# Mutating a minibinder against a DUF1842 domain-containing protein

The target is a DUF1842 domain-containing protein from Undibacterium.

Target sequence: MGAAMTRQAPASFQASYLLESSSEFGSSLKLELCVDTMLKRIRGICHVQRGPVQFDLELDGGYSELARQCGRDGEGGEQALQVNLVGNPRTIPLRDSALLLKMRLTPDWKAGRADYHLFSRKIDDALVRQDDKWLGR

Starting binder: MSINEQKIEYLKKRMKDGQTALLDALDEMEKQGKSDEEVMEHNRGHQKVQRKLVKRIHELEALL

Predicted starting complex, target first:
Amino acid sequence: MGAAMTRQAPASFQASYLLESSSEFGSSLKLELCVDTMLKRIRGICHVQRGPVQFDLELDGGYSELARQCGRDGEGGEQALQVNLVGNPRTIPLRDSALLLKMRLTPDWKAGRADYHLFSRKIDDALVRQDDKWLGR
Amino acid sequence: MSINEQKIEYLKKRMKDGQTALLDALDEMEKQGKSDEEVMEHNRGHQKVQRKLVKRIHELEALL
């Protein structure tokens, strides 16, 4: 039992994220993920929304825990979560996935940054926020 | 790689490029102040093209 963040310990949990890029009005992504902490595997759906147009990509991937601090010496300092996801339309498995997404999150799974390719568009340094406050919007 | 596999890979690239073109077109339409109905009409045309590409890919895959 941890001091504060025991919800992250269950064998699996769900999390939702909003990814927004300051470079634009580029795609904003909404992720709905199911995280398997035993296998460190993630599945879910990415909703891509642009105005009235929405399409969905099925997500698959996983995560690893990184020892990260100023020195990069492995031990010590704050850990991060490195999440790697691929997303594809349900009907066609693309050779180069439709979405390649790399997120680095704080260890509590609440916030971070992401780089992704959505088709041929590259988005760097998107802000990742956990969208779990919809219960109290 | 066989000719049919090469065609399949080319068509998949066309689908990916088409999705990028859609995103670019949506940006341009928003800049121009297009209505939601105009955007959705463009999107329906895009979807029709994508479905044709999917059908062609499946036909070629059946030949492998």

All structures and binding changes described here are computed, not measured.

## Round 1: p.Glu9Arg

Glu9, on the binder's first helix, rests against the target's Arg95, and this mutation reverses its charge. Predicted binding stays about the same, so the starting design remains the incumbent. Arg9 ends up near the like-charged Arg95. Both side chains are long and flexible, which may let them tolerate the repulsion.

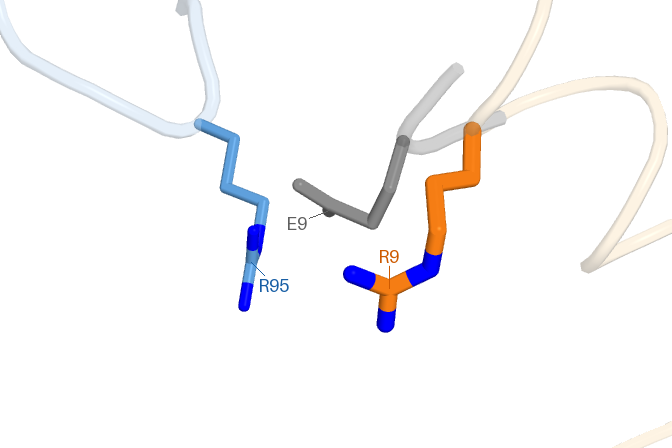
Binder p.Glu9Arg beside target Arg95, with the old side chain in gray, the new one in orange and target residues in blue. The close-ups each come from a single predicted structure, whose polar contacts are dashed; only those that persist from model to model count as bonds in the text.

## Round 2: p.Lys12Arg

Binder Lys12 lies against target Ile92 and Leu94 and hydrogen-bonds to the backbone of Pro93. With arginine in its place, predicted binding is essentially unchanged, and lysine stays.

Arg12 keeps the backbone hydrogen bond but leans on target Arg95 instead of the hydrophobic pair, while binder Leu23 picks up target Phe119. This looks like an even trade.

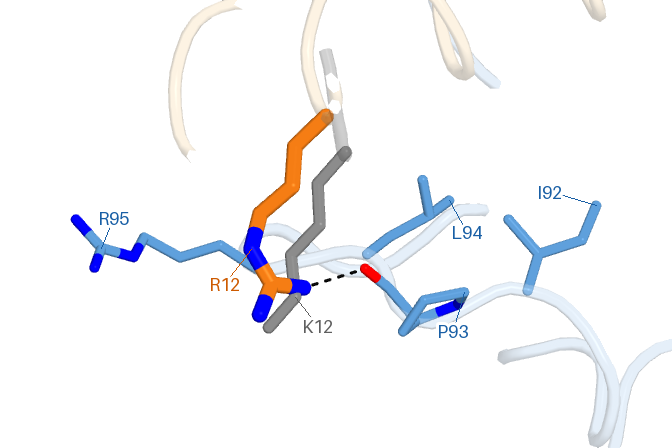
Binder p.Lys12Arg with target Ile92, Pro93, Leu94 and Arg95.

## Round 3: p.Asp27Tyr

Further along the first helix, tyrosine replaces Asp27, which touches target Phe25 and forms salt bridges with Arg50 and Arg121. The variant is level with the incumbent in predicted binding and is not kept.

Tyr27 gives up the salt bridges, lies against target Glu24 and Phe25, and hydrogen-bonds to that glutamate. Elsewhere, binder Lys16 gains a salt bridge to target Asp96, while binder Lys12 loses its backbone bond to the target and binder Leu23 leaves target Arg121. Gains and losses plausibly cancel.

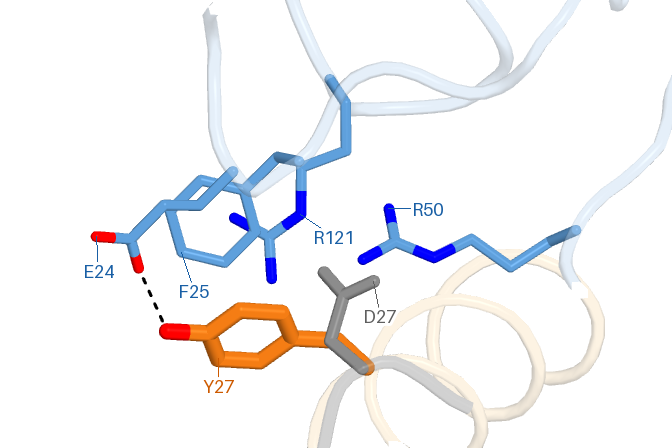
Binder p.Asp27Tyr with target Glu24, Phe25, Arg50 and Arg121.

## Round 4: p.Glu9Arg + p.Met40Tyr

The charge reversal beside target Arg95 now comes with a tyrosine for Met40, a second-helix residue that touches target Pro52. Predicted binding is much weaker, and the pair is dropped.

The binder cannot be placed reliably on the target, so there are no new contacts to interpret. Since p.Glu9Arg alone is neutral, suspicion falls on the bulky tyrosine or on the combination.

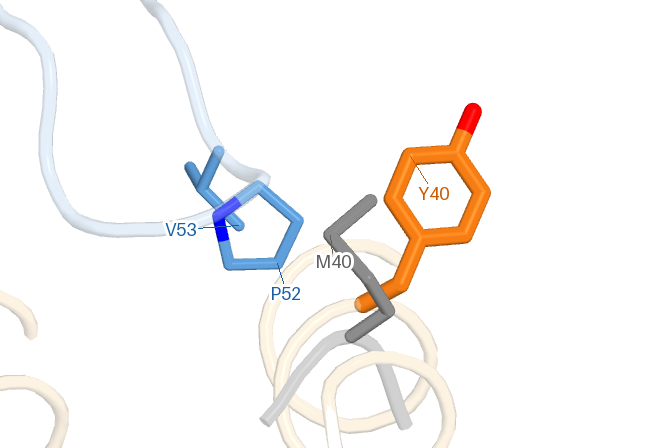
Binder p.Met40Tyr with target Pro52 and Val53.

## Round 5: p.Gln19Gly

Gln19 sits midway along the first helix, against target Phe119, and glycine removes its side chain altogether. Predicted binding becomes much stronger, making this the new incumbent.

Gly19 only grazes Phe119, but its neighbors adjust. Binder Met15 gains target Leu94, and binder Leu23 exchanges target Phe55 for Phe119. Glycine usually costs helix stability, so a likely explanation is that removing the glutamine lets the helix settle against the target well enough to outweigh that cost.

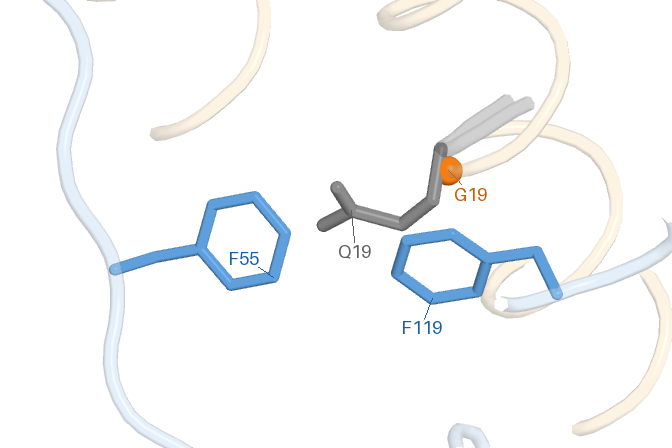
Binder p.Gln19Gly with target Phe55 and Phe119.

## Round 6: p.Met40Ile

In the incumbent, binder Met40 touches both Pro52 and Val53 of the target. Swapping it for isoleucine weakens predicted binding, so methionine is retained.

Ile40 reaches only Pro52, and binder Leu26 also loses Val53. Isoleucine is hydrophobic too, but it is shorter and branches near the backbone, so it probably cannot follow this surface as methionine does.

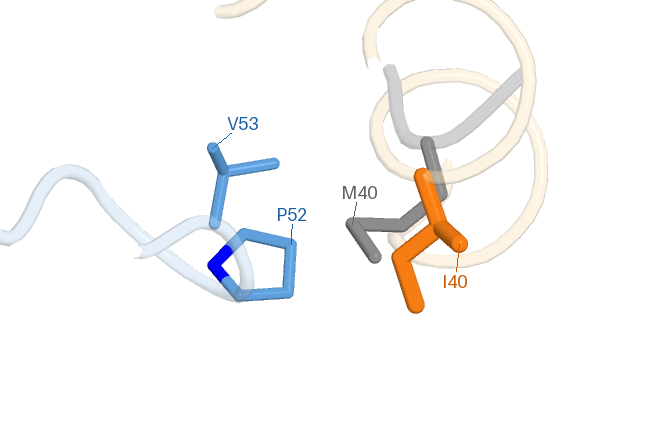
Binder p.Met40Ile with target Pro52 and Val53.

## Round 7: p.Lys12Leu + p.Met40Phe

Leucine replaces binder Lys12, which holds the target loop from Ile92 to Leu94, and phenylalanine replaces binder Met40 over target Pro52 and Val53. Together they make predicted binding much weaker, and neither is kept.

Leu12 touches only target Arg95, and its side chain cannot hydrogen-bond to the Pro93 backbone. Phe40 keeps Pro52 but misses Val53, as isoleucine does. Either loss could matter, and this round cannot separate them.

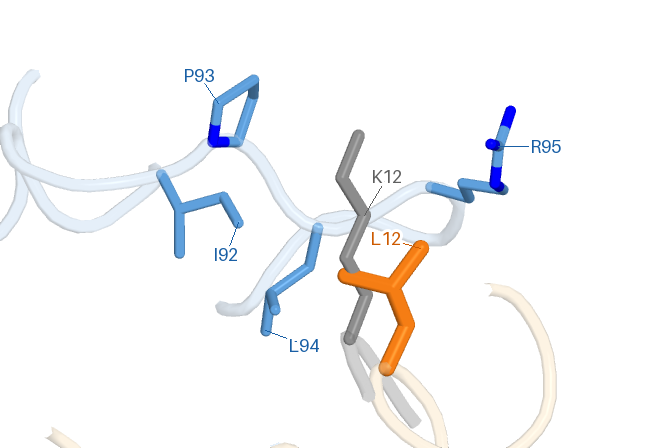
Binder p.Lys12Leu with target Ile92, Pro93, Leu94 and Arg95.

## Round 8: p.Lys16Leu

Lys16, on the first helix, touches target Phe119 and hydrogen-bonds to the backbone of Ser97. Leucine here makes no appreciable difference to predicted binding, and the incumbent stands.

Leu16 contacts target Leu94, Asp96, Ala98 and Phe119. That broader packing may just offset the missing hydrogen bond and the lost contact between binder Met15 and target Leu94.

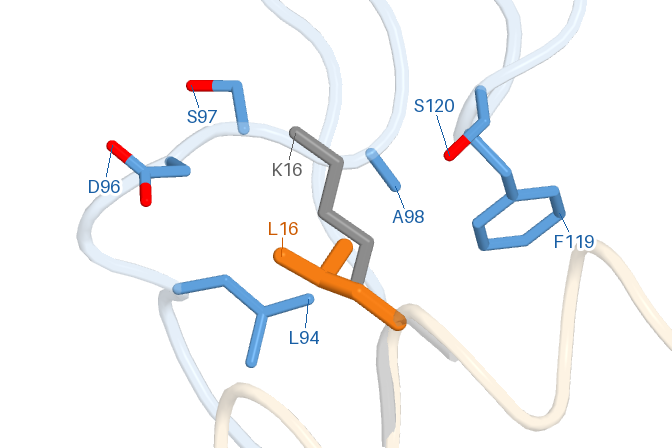
Binder p.Lys16Leu with target Leu94, Asp96, Ser97, Ala98, Phe119 and Ser120.

## Round 9: p.Lys12Pro

This mutation puts proline where binder Lys12 meets target Ile92, Leu94 and the Pro93 backbone. The result is weaker predicted binding, and the variant is set aside.

Pro12 merely brushes target Leu94 and Arg95, although binder Lys16 gains a contact with target Asp96. Proline lacks the reach and the hydrogen-bond donor that lysine and arginine share, and it may also distort the helix.

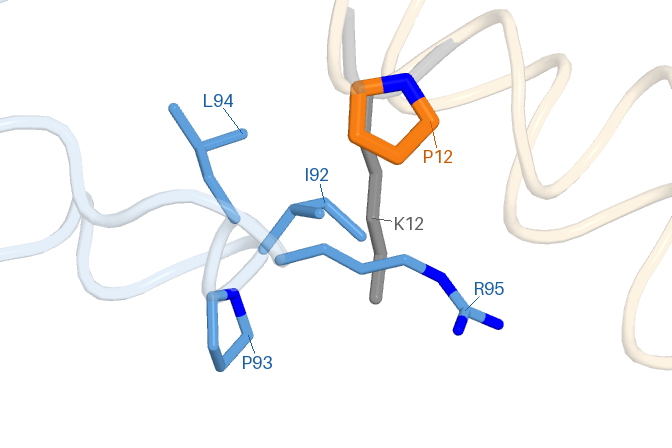
Binder p.Lys12Pro with target Ile92, Pro93, Leu94 and Arg95.

## Round 10: p.Val54Trp

Val54, on the second helix, sits against target Ile92 and is enlarged here to tryptophan. Predicted binding comes out weaker, so valine stays.

Trp54 touches target Thr91 as well as Ile92, but binder Lys12 loses its own contact with Ile92. The large ring probably crowds a spot that several binder side chains share.

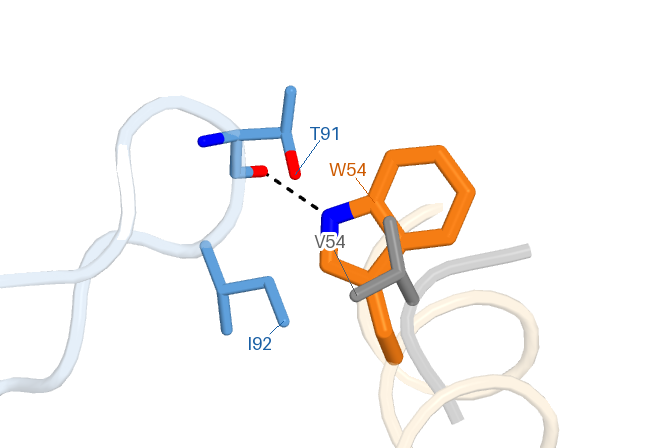
Binder p.Val54Trp with target Thr91 and Ile92.

## Round 11: p.Leu26Trp

Tryptophan replaces Leu26, a first-helix residue nestled against the target's strand residues Arg50 and Val53. Binding is predicted to be much weaker, and the mutation is discarded.

The binder shifts on the target, with Trp26 now meeting target Leu100, Leu101 and Lys102. This suggests that the original site has room for leucine but not for an indole ring.

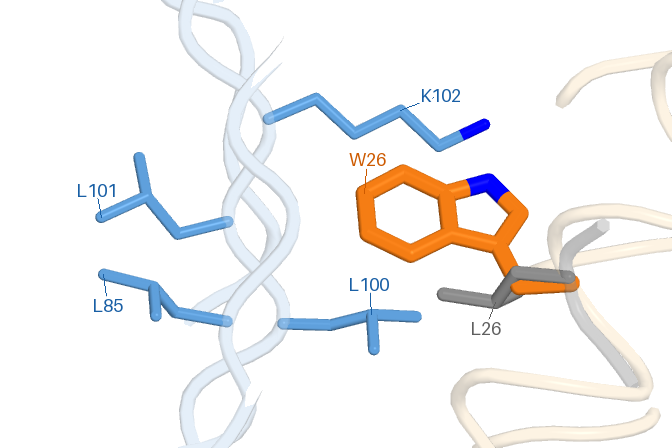
Binder p.Leu26Trp, with the old binder laid onto the new pose, near target Leu85, Leu100, Leu101 and Lys102.

## Round 12: p.Leu22Val

Binder Leu22, which makes only glancing contact with target Phe55, is shortened to valine. Predicted binding is much weaker, and leucine is retained.

Val22 has no consistent contact with the target, and binder Met15 loses target Leu94. These small changes hardly explain so large an effect. Valine's lower helix propensity, or altered packing within the binder, may contribute.

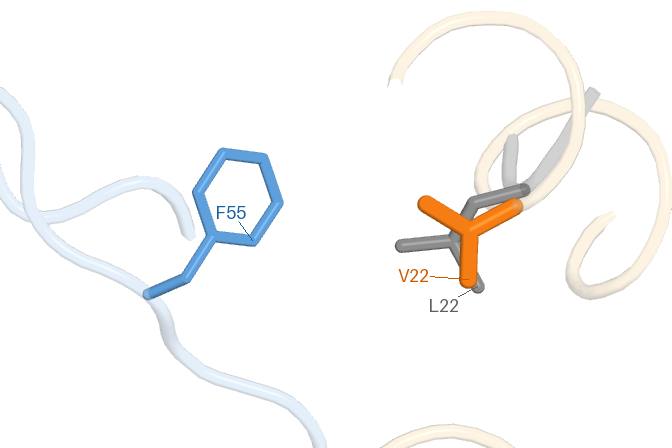
Binder p.Leu22Val with target Phe55.

## Round 13: p.Lys16Arg

Arginine preserves the charge of binder Lys16, the residue touching target Phe119 and the Ser97 backbone. Predicted binding weakens, leaving the incumbent in place.

Arg16 keeps Phe119 and forms a salt bridge with target Asp96, but drops the bond to Ser97. Leucine loses that bond without penalty, so its loss is not a sufficient explanation. The bulky charged group may cost more to desolvate than its salt bridge repays.

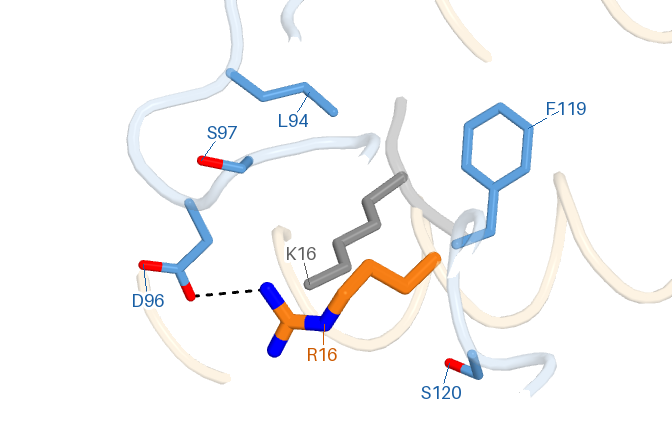
Binder p.Lys16Arg with target Leu94, Asp96, Ser97, Phe119 and Ser120.

## Round 14: p.Asp24Met + p.Ile57Tyr

Methionine replaces binder Asp24, a salt-bridge partner of target Arg121, while tyrosine replaces second-helix Ile57, which touches target Ile92. The pair gives weaker predicted binding and is not carried forward.

Met24 scarcely reaches Arg121. Tyr57 stays on Ile92, but binder Lys12 and His58 both lose it. The missing polar contact, crowding around Ile92, or both could be responsible.

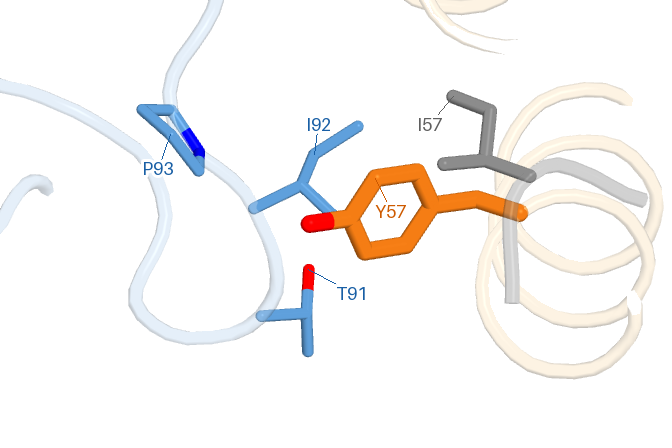
Binder p.Ile57Tyr with target Thr91, Ile92 and Pro93.

## Round 15: p.Lys16Ser

Binder Lys16 is now cut back to serine at its site beside target Ser97 and Phe119. Predicted binding holds roughly steady, and the incumbent is unchanged.

Ser16 only skims target Leu94 and Phe119. If so small a residue does as well, the lysine's contacts probably bring little net benefit.

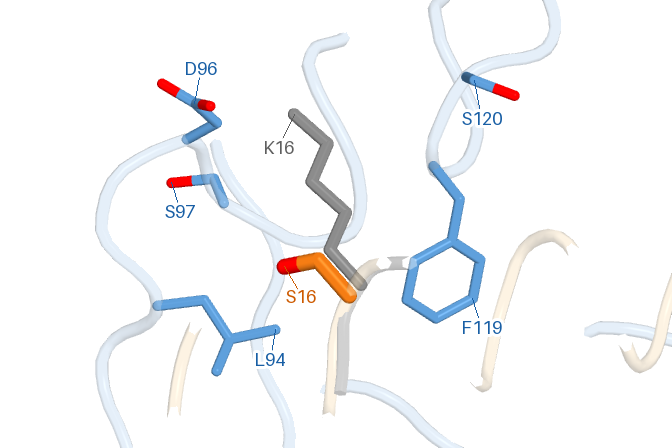
Binder p.Lys16Ser with target Leu94, Asp96, Ser97, Phe119 and Ser120.

## Round 16: p.Met15Asp

Met15, on the first helix, lies against target Leu94. Replacing it with aspartate leads to weaker predicted binding, so methionine stays.

Asp15 touches target Ile92 instead, and binder Lys12 and His58 lose that residue. Farther away, binder Lys31 gains target Phe25. A short, charged side chain likely suits the hydrophobic Ile92 and Leu94 patch poorly, since it must shed water without finding a polar partner.

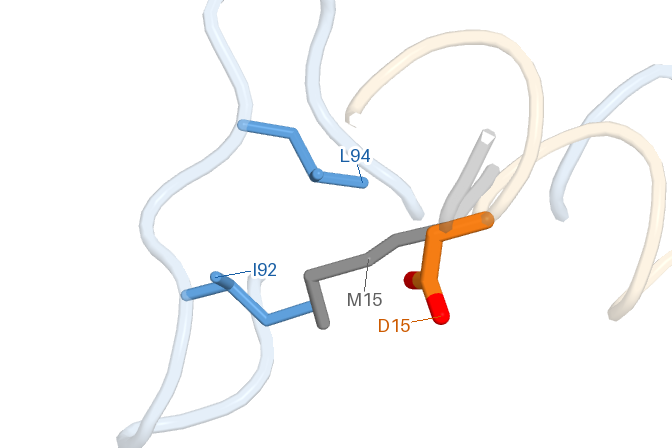
Binder p.Met15Asp with target Ile92 and Leu94.

## Round 17: p.Lys16Tyr + p.Asp24Asn

Tyrosine replaces binder Lys16, next to target Ser97 and Phe119, and asparagine replaces binder Asp24, which pairs with target Arg121. Predicted binding is stronger, and both mutations join p.Gln19Gly in the incumbent.

Tyr16 spreads across target Leu94, Asp96, Phe119 and Ser120, hydrogen-bonding to the backbones of Phe119 and Ser120. Asn24 holds Arg121 through a hydrogen bond in place of the salt bridge, while binder Thr20 loses its packing against Ser120. The tyrosine's mix of broad surface and polar tip is an appealing explanation, but neither mutation is tested alone.

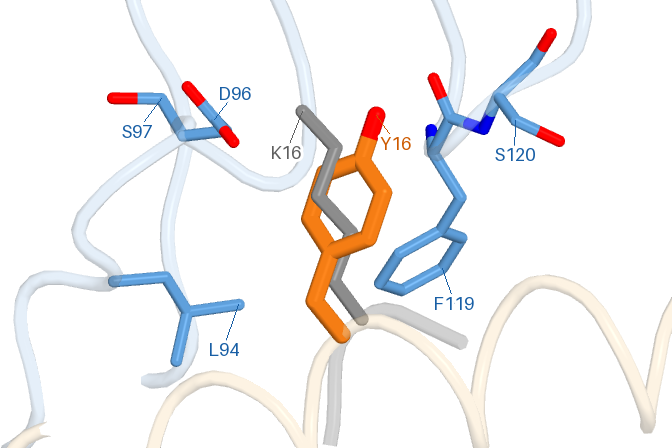
Binder p.Lys16Tyr with target Leu94, Asp96, Ser97, Phe119 and Ser120.

## Round 18: p.Gly19Val + p.Leu26Glu

Binder Gly19, just within reach of target Phe119, becomes valine, and binder Leu26, against target Arg50 and Val53, becomes glutamate. Predicted binding is far weaker, and both are rejected.

No dependable bound arrangement emerges. Valine may refill the space that glycine opens, and glutamate may sit badly against Val53 despite the nearby arginine, but their shares of the loss are unknown.

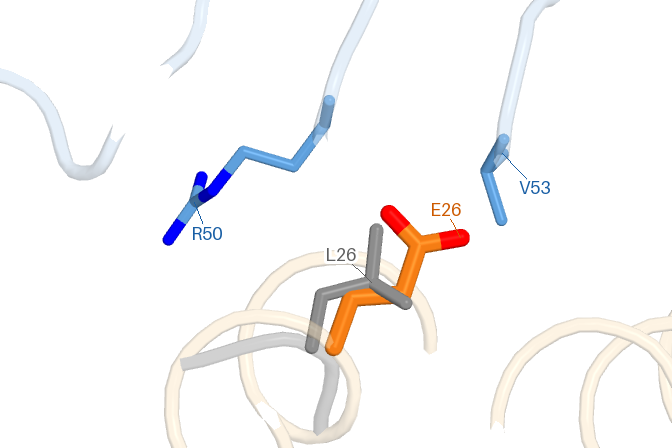
Binder p.Leu26Glu, with the variant laid onto the earlier design's pose, beside target Arg50 and Val53.

## Round 19: p.Asp36Asn

Asp36, near the start of the second helix, touches target Pro52, and asparagine keeps its shape while removing its charge. This strengthens predicted binding, and the variant becomes the incumbent.

Asn36 touches the same proline, so the contacts do not explain the gain. A neutral amide may simply be easier to place against a nonpolar ring.

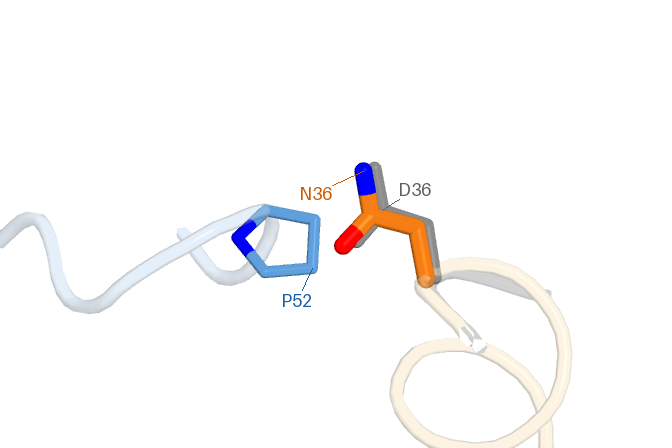
Binder p.Asp36Asn with target Pro52.

## The resulting design

The best design carries p.Lys16Tyr + p.Gln19Gly + p.Asp24Asn + p.Asp36Asn. Its predicted binding is much stronger than that of the starting binder, and its interface is modelled with confidence.

Final binder: MSINEQKIEYLKKRMYDGGTALLNALDEMEKQGKSNEEVMEHNRGHQKVQRKLVKRIHELEALL

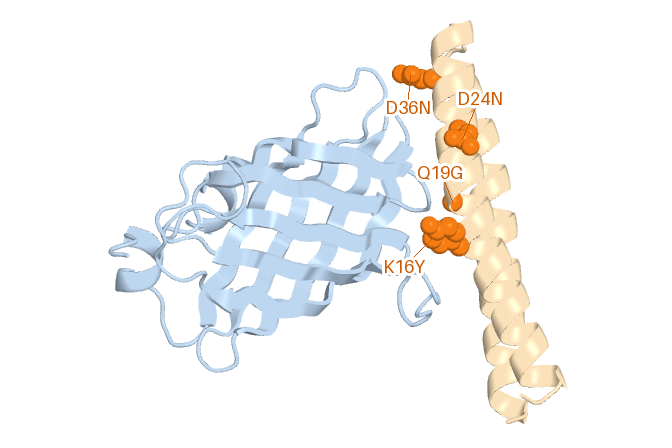
The whole final complex, with the target in pale blue, the binder in pale orange and side chains that differ from the start as orange spheres.

## What this target wants from a binder

Around target Phe119 and Ser120, the predictions favor glycine over glutamine at binder position 19, apparently to make room. They also favor Tyr16 together with Asn24, the ring spanning neighboring target loops and the amide bonding to target Arg121. Binder Thr20 and Leu23 complete this central patch. Leucine and serine are tolerated at position 16, whereas arginine is disfavored.

At the target loop around Ile92 and Leu94, the predictions favor a long hydrogen-bond donor at binder position 12 and hydrophobic Met15, with binder Val54, Ile57 and His58 sharing Ile92. Avoid proline at 12, aspartate at 15 and tryptophan at 54. Tyrosine at 57 is suspect, though it appears only in a pair.

Along target Arg50 to Phe55, the favored binder residues are leucines at 22 and 26, neutral Asn36, and a flexible Met40 that reaches both Pro52 and Val53. Binder Asp27 and Glu30 form salt bridges with Arg50, although position 27 also accepts tyrosine. Avoid shortening Leu22 to valine, enlarging Leu26 to tryptophan or putting isoleucine at 40, and be wary of aromatic rings at 40. Across the interface, the predictions favor side chains that fit the available space over extra bulk or an added salt bridge.